# Design review: a minibinder against a Pontibacterium STAS/SEC14 domain protein

The starting design was a 67-residue minibinder that laid two helices across a mostly helical patch of a STAS/SEC14 domain-containing protein from Pontibacterium. All structures and effects on binding described here were computed, not measured.

Target sequence: MALSSEFEEKDGYVIARISGVEALPNEYHEQVRLILAYCEATQCFNVLIDETEAHSCFTVKQEYELSSWLLSNPLMVKMKRIAWIGKQDKYERAKVFEGFTRIQDIDFHVFRRREGAERWLRGGSR

Starting design: RSRDDDDEDSEENRRRKKRKSREVREAYDALVAYVRKAGIEDPEEEEALMRSIRADVSAALRKIAAN

Folding the sequences together gives this model.
């Protein structure tokens, strides 16, 4: 099943729904480019990343290298609030990444439920 | 804020740096634990990854100290 992204513009944030299998670094790079392009087109930099229908096949080393690539990307300076939801078995990994974003001073947070993520993206407390 | 008016914020800035530094060190500990739990087969690959993580943490701590 190929990787695919669907976008929805909400009031004050955008949703990127990711589905399929992500196994190649260039698929990750292209996904990031699509998300950033949608943010630019809508002039909205609060984003919900919904990976509940996605599968990532990266090793721990690949995950760190892709994360470092992303977080060092100068286009990230435009991003505001980034919320993530996904599969329960990926939550521990996502929480580790959340910690790593504190190292880079990026406002990224992992949520168990879409409702909490959307409340935060609309300006609420985490 | 202007440097000329930052006396009143000096203590709060020090507390902010201390909190951020603690958060970075806690993130480092969690990331190291995750990497070791992952069972990377090649020890040289694991060590290279650990060096990259330490470099990123060191750079972040220096940036916090400078701000």
């Amino acid at each position: 099943m190929a990787l695919s992204s669907e976008f929805e513009e909400k009031d004050g944030y955008v949703i990127a729904r990711i589905s399929g299998v992500e196994a190649l670094p260039n698929e990750y790079h292209e996904q990031v480019r699509l998300i950033l392009a949608y943010c630019e087109a809508t002039q909205c930099f609060n984003v919900l990343i919904d990976e509940t229908e996605a599968h990532s096949c990266f090793t721990v080393k690949q995950e760190y290298e892709l994360s470092s690539w992303l977080l060092s990307n100068p286009l990230m300076v435009k991003m505001k609030r980034i919320a993530w939801i996904g599969k329960q078995d990926k939550y521990e990994r996502a929480k580790v990444f959340e910690g790593f974003t504190r190292i880079q001073d990026i406002d990224f947070h992992v949520f168990r439920r879409r409702e909490g993520a959307e409340r935060w993206l609309r300006g609420g407390s985490r | 804020r202007s440097r000329d008016d930052d006396d009143e914020d000096s203590e709060e800035n020090r507390r902010r740096k201390k909190r951020k530094s603690r958060e970075v060190r806690e993130a480092y500990d969690a990331l190291v634990a995750y990497v070791r739990k992952a069972g990377i087969e090649d020890p040289e690959e694991e060590e290279a990854l650990m060096r990259s993580i330490r470099a990123d943490v060191s750079a972040a701590l220096r940036k916090i100290a400078a701000n």

On the binder's first helix, Val24 and Ala27 met target Ile103, Leu31 lay against target Tyr64 and Val96, and Tyr34 covered target Val60, Arg93 and Val96. Salt bridges flanked this strip, from binder Lys20 to target Asp105 and from binder Lys37 to target Glu92. The second helix brought Leu49, Ile53 and a hydrogen bond from Asp56 to target Tyr64.

Each mutant was made from, and compared with, the working design, meaning the best one up to that point.

## 1. L31Y

Once L31Y was in place, the binder was predicted to hold the target more tightly. Tyr31 kept leucine's contacts with target Tyr64 and Val96, reached Phe100, and hydrogen-bonded to the backbone of Val60 and Tyr64. Nearby, binder Tyr28 settled against target Tyr64. A larger ring with a polar tip seemed to suit this hydrophobic site edged by accessible backbone. The mutant became the working design.

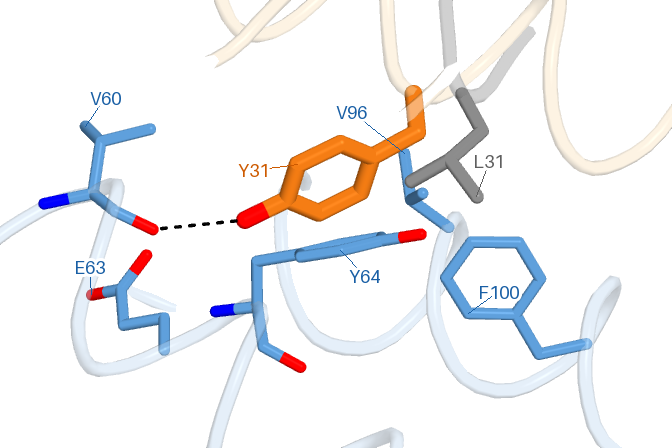
L31Y among target Val60, Tyr64, Val96 and Phe100, with the old side chain gray, the new one orange and target residues blue. These views use one predicted model apiece and draw its polar contacts as dashes; a bond that most other predictions lack is treated as absent in the text.

## 2. Y31R

Per the model, Y31R probably impaired recognition of the target. Arginine still lay against target Tyr64, Val96 and Phe100, but the backbone hydrogen bonds disappeared. A flexible, charged chain was presumably a poor substitute for a ring among these nonpolar surfaces. Tyr31 stayed.

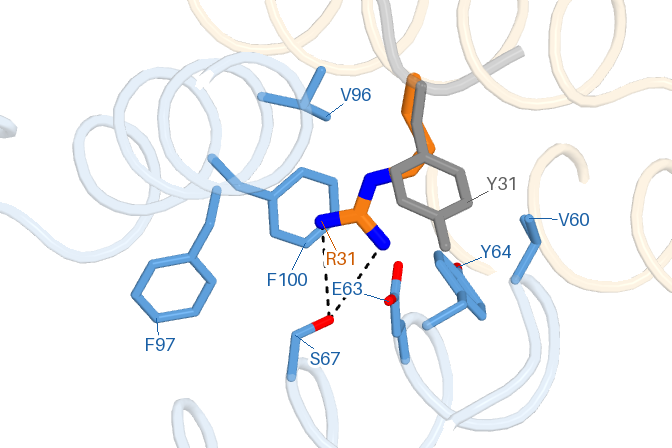
Y31R beside target Val60, Tyr64, Val96 and Phe100.

## 3. E45W and D56E

Together, E45W and D56E were expected to weaken binding severely. On the binder's second helix, Glu45 had only grazed target Lys61, while Asp56 had hydrogen-bonded to target Tyr64. The mutant could not be placed reliably, so its contacts offered no explanation, and neither swap could be blamed alone. Both were dropped.

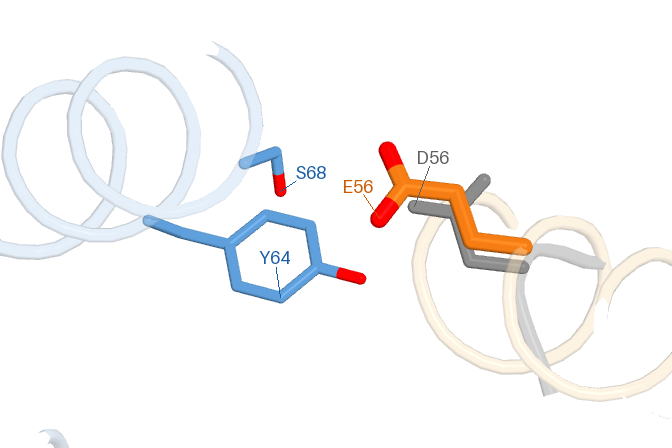
D56E near target Tyr64 and Ser68, with the mutant overlaid on the earlier design's pose.

## 4. Y31L and D56I

Basically, Y31L with D56I pushed predicted binding downward. Binder Leu31 and Ile56 each touched target Phe100, but both positions lost their hydrogen bonds and their hold on target Tyr64. A new hydrogen bond from binder Ser52 to that tyrosine apparently did not compensate. The working design kept Tyr31 and Asp56.

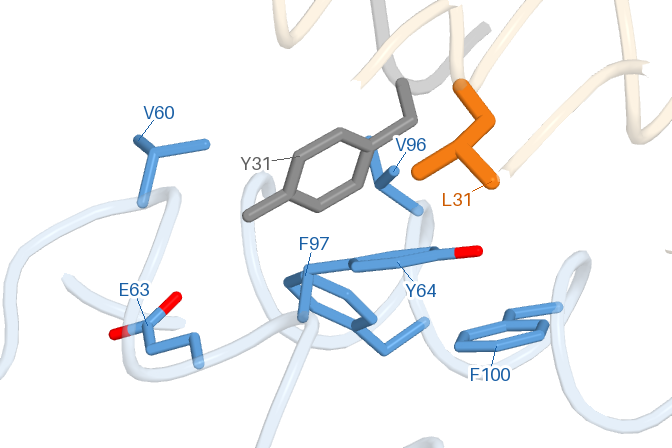
Y31L with target Val60, Tyr64, Val96 and Phe100.

## 5. A30I and Y31F

With A30I and Y31F introduced, the binder was modelled as binding far more loosely. Ile30 rested on target Val96, which alanine had only brushed. Phe31 retained target Val96 and Phe100 but lost Tyr64 and, lacking a hydroxyl, the backbone hydrogen bonds. The missing hydroxyl may have mattered, though the added bulk at position 30 could also have contributed. Neither swap was kept.

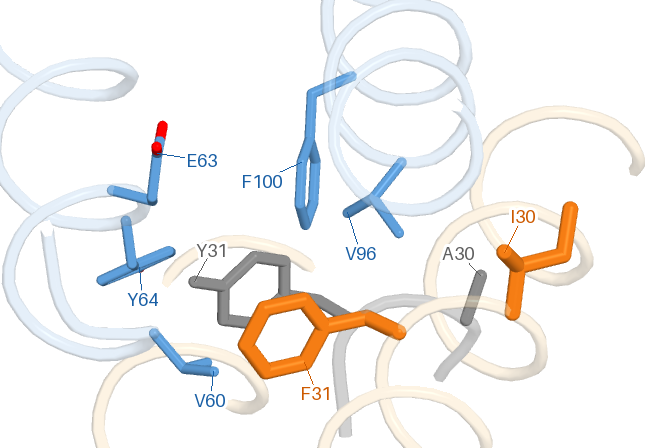
Y31F and A30I facing target Val60, Tyr64, Val96 and Phe100.

## 6. E23L and S52Q

According to the model, E23L with S52Q probably enhanced recognition. On the first helix, Leu23 leaned against target Arg102, which glutamate had hardly reached. On the second, Gln52 met target Tyr64, where serine had made no lasting contact. Binder Arg19 also gained a salt bridge to target Asp105, while binder Lys20 lost a hydrogen bond to the target backbone at Arg102. Fuller packing at the rim was a plausible cause, although neither swap was tested alone. Both entered the working design.

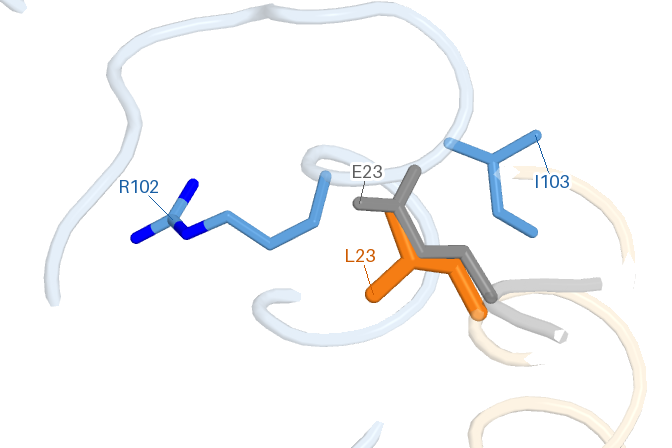
E23L next to target Arg102 and Ile103.

## 7. D56G

D56G was expected to weaken binding. Glycine gave up the hydrogen bond from binder Asp56 to target Tyr64 and scarcely reached that residue. This suggested that the bond was useful, though glycine may also have destabilized the second helix. Asp56 was retained.

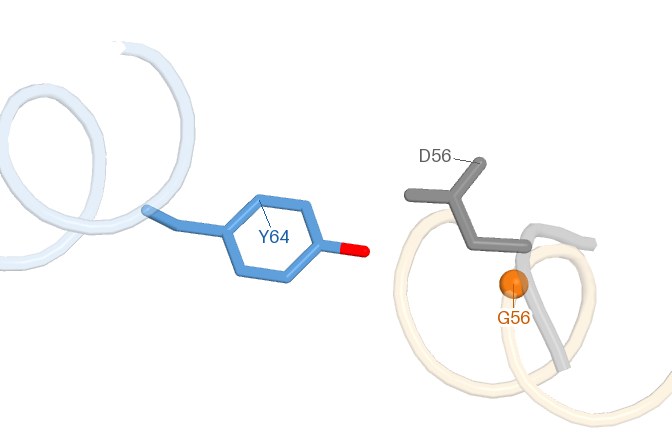
D56G opposite target Tyr64.

## 8. A30L and Y34D

In short, A30L with Y34D drove predicted binding sharply downward. Binder Tyr34 had hydrogen-bonded to target Glu63 and lain across Glu92 and Arg93, while binder Ala30 had skimmed target Val96. No dependable pose emerged for the mutant. Losing the ring was a likely cost, but this pair could not separate it from crowding at position 30. Both swaps were discarded.

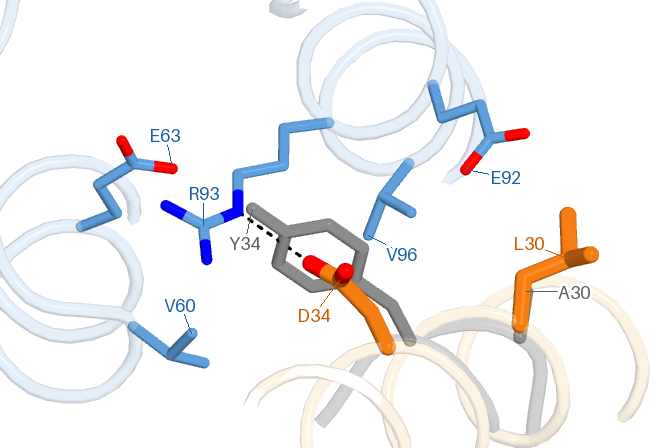
Y34D and A30L with target Val60, Glu63, Glu92, Arg93 and Val96.

## 9. K37V

Once it carried K37V, the binder was predicted to bind much more loosely. Lys37, toward the end of the first helix, had formed a salt bridge with target Glu92; the short, neutral valine found no stable partner. Binder Tyr34 also slipped off Glu92, and binder Tyr31 lost its hydrogen bond to the backbone of target Tyr64. The charge pair may therefore have helped seat the neighboring rings. Lys37 stayed.

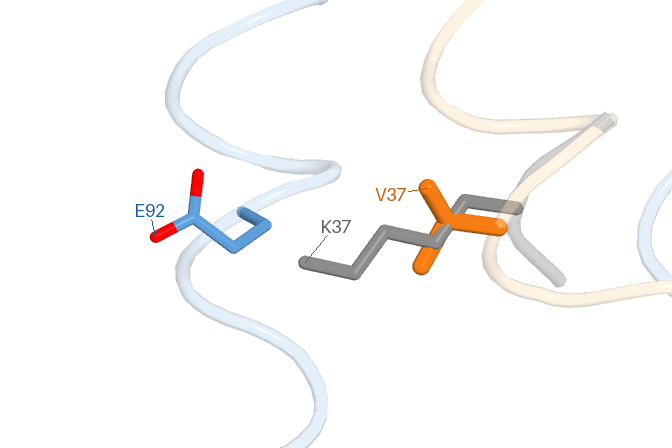
K37V beside target Glu92.

## 10. Y31W

Per the model, Y31W probably improved recognition of the target. Tryptophan surrendered tyrosine's backbone hydrogen bonds, yet kept target Tyr64, Val96 and Phe100 and extended to Glu63, Ser67 and Arg93. Binder Ala27 and Tyr28 also gained target Ile103, and binder Tyr34 gained target Val60. The indole's broad surface appeared to more than repay the lost bonds. Trp31 joined the working design.

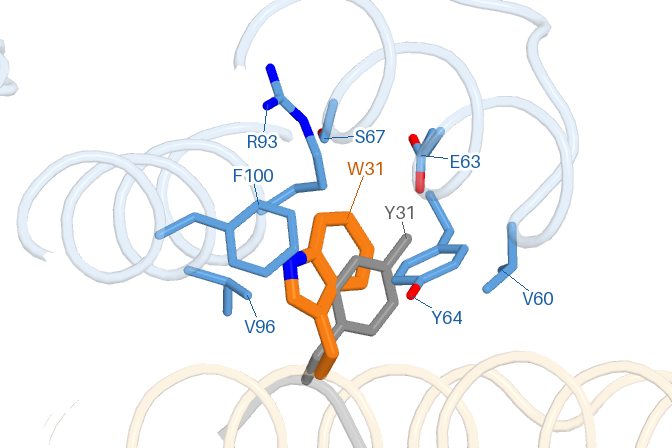
Y31W among target Glu63, Tyr64, Ser67, Arg93, Val96 and Phe100.

## 11. L49G and D56F

L49G plus D56F was expected to weaken binding greatly. Binder Leu49 had rested against target Lys61 and Tyr64, and binder Asp56 had hydrogen-bonded to the same tyrosine. Glycine could not supply that packing, nor phenylalanine that bond, so the second helix plausibly lost its footing. Without a trustworthy pose, this remained an inference. The pair was rejected.

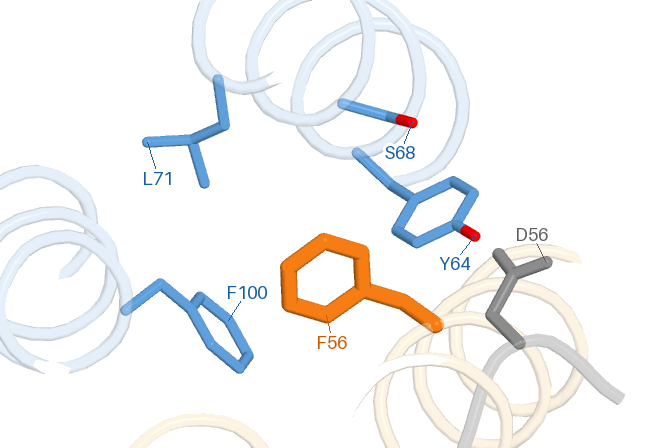
D56F near target Tyr64, Ser68, Leu71 and Phe100.

## 12. W31L

Basically, W31L pushed computed binding downward. Leucine held on to target Tyr64, Val96 and Phe100 but fell short of Glu63, Ser67 and Arg93, and binder Ala27 and Tyr28 parted from target Ile103. Hydrophobicity alone seemed to do less here than a wide aromatic face. The working design kept Trp31.

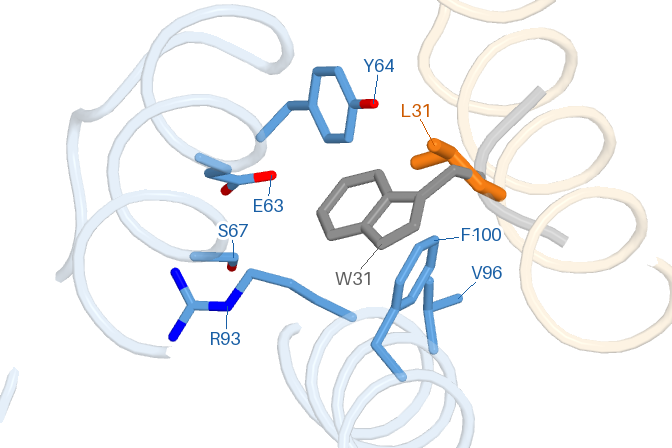
W31L with target Glu63, Tyr64, Ser67, Arg93, Val96 and Phe100.

## 13. A30G

With A30G in place, the binder was predicted to bind about as before. Glycine, like alanine, made only glancing contact with target Val96, so the methyl group probably contributed little to the interface. Ala30 was left in place.

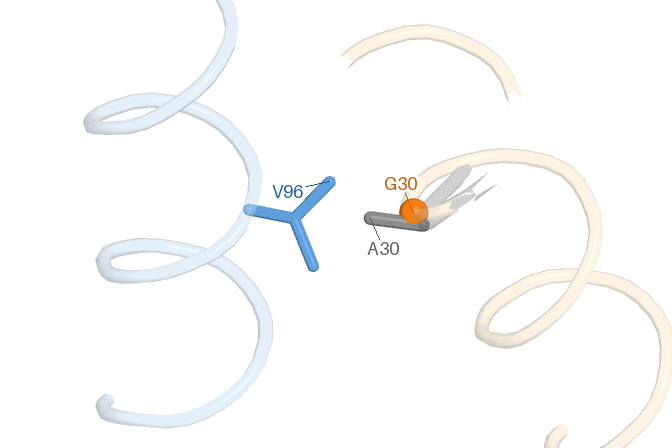
A30G beside target Val96.

## 14. Y34D

By the model's estimate, Y34D probably impaired recognition severely. Aspartate formed a salt bridge with target Arg93 but forfeited tyrosine's packing against Val60, Glu63, Glu92 and Val96, along with the hydrogen bond to Glu63. The new charge pair apparently could not replace that coverage, and the target's nearby glutamates may have repelled the acid. The predicted damage thus needed no accompanying swap at position 30. Tyr34 stayed.

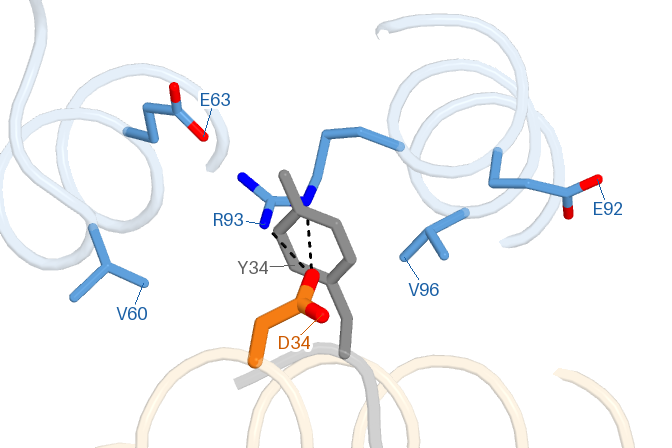
Y34D among target Val60, Glu63, Glu92, Arg93 and Val96.

## 15. Y34W

Y34W was expected to weaken binding. Tryptophan preserved packing with target Val60, Glu63, Glu92 and Arg93, which may explain why it cost less than aspartate. It lost target Val96 and the hydrogen bond to Glu63, however. Tyrosine's shape and hydroxyl seemed to fit this partly polar site better than extra bulk, and the swap was dropped.

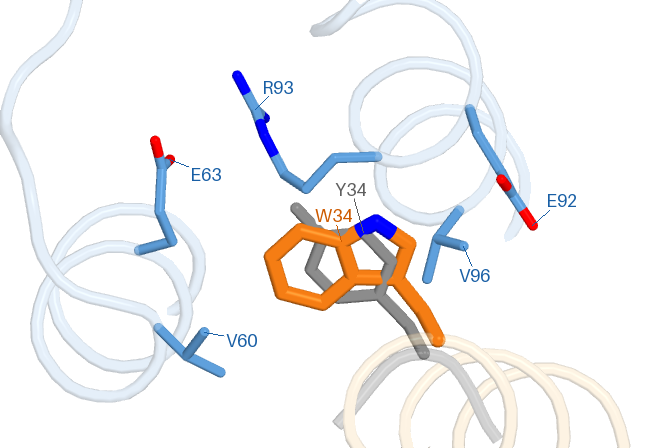
Y34W facing target Val60, Glu63, Glu92, Arg93 and Val96.

## 16. Q52R

Essentially, Q52R moved predicted binding neither up nor down. Arginine lay against target Tyr64 as glutamine had, suggesting that this second-helix contact relied on the side chain's carbon stem more than on its tip. The working design retained Gln52.

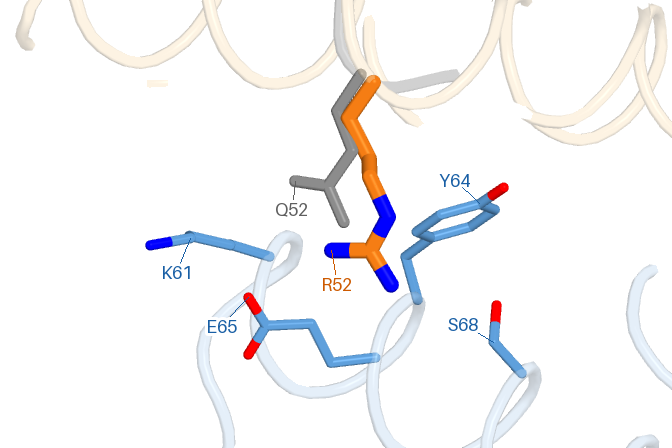
Q52R near target Lys61, Tyr64, Glu65 and Ser68.

## 17. Y28W and L49K

Once Y28W and L49K were introduced, the binder was predicted to bind far more loosely. Binder Tyr28 had spanned target Tyr64, Phe100 and Ile103, and binder Leu49 had met target Lys61 and Tyr64. Tryptophan may have crowded the first site, or lysine may have been repelled by Lys61, but the mutant's placement was too uncertain to tell. Neither swap was carried forward.

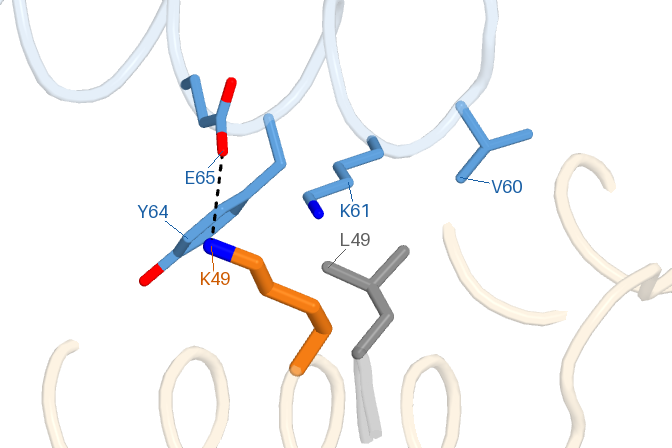
L49K with target Val60, Lys61, Tyr64 and Glu65.

## 18. K20F

Per the model, K20F probably left recognition intact. Binder Lys20, at the interface's edge, had made a salt bridge to target Asp105 and a hydrogen bond to the backbone of Ile103, whereas phenylalanine made no consistent contact. The contacts did not explain this tolerance, though exposed polar interactions often add little because water competes for them. Lys20 stayed.

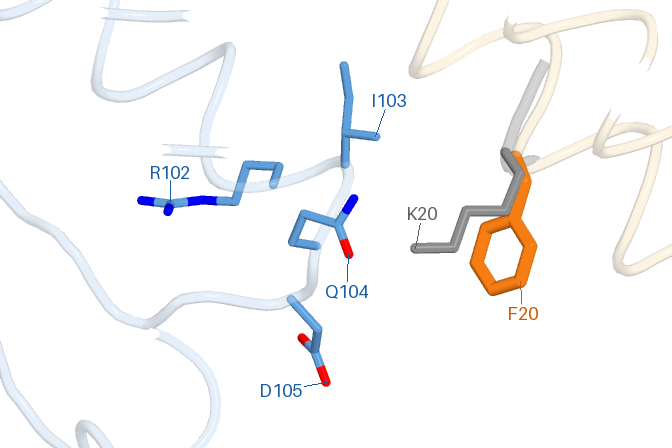
K20F beside target Arg102, Ile103, Gln104 and Asp105.

## The final design and what the target wants

The best design was mutant 10, which differed from the start by E23L, L31W and S52Q. It was predicted to bind far better than the starting design, with a confidently modelled interface.

Final design: RSRDDDDEDSEENRRRKKRKSRLVREAYDAWVAYVRKAGIEDPEEEEALMRQIRADVSAALRKIAAN

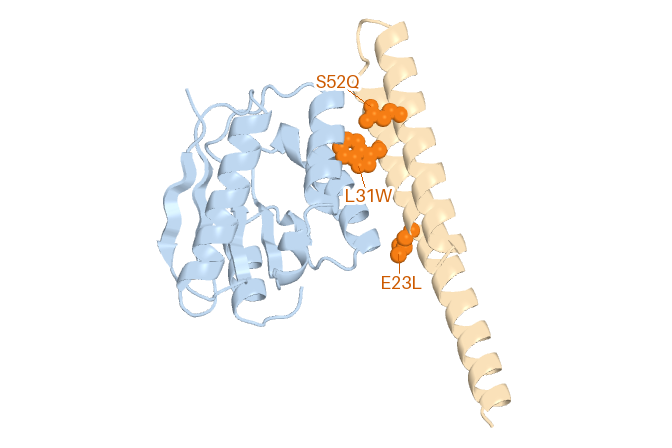
The final complex, with the target pale blue, the binder pale orange and the side chains changed from the start as orange spheres.

The predictions favored an aromatic first helix over the target's Val60, Tyr64, Val96, Phe100 and Ile103. Binder position 31 did best with tryptophan's broad ring, position 34 with a tyrosine hydrogen-bonded to target Glu63, and position 37 with a lysine paired to target Glu92. On the second helix, they favored surrounding target Tyr64 with hydrophobic Leu49 and Ile53, a long side chain such as glutamine or arginine at 52, and hydrogen-bonding Asp56. Binder Leu23, Tyr28 and Leu49 looked worth keeping, although those positions changed only in paired swaps, and Ile53 was never varied.

The predictions disfavored leucine or arginine at binder position 31, aspartate or tryptophan at 34, and losing the salt bridge at 37 or the hydrogen bond at 56. Larger residues at 30 appeared only in poorly faring pairs and so remained suspect. Positions 20, 30 and 52 tolerated phenylalanine, glycine and arginine respectively, with no clear predicted gain.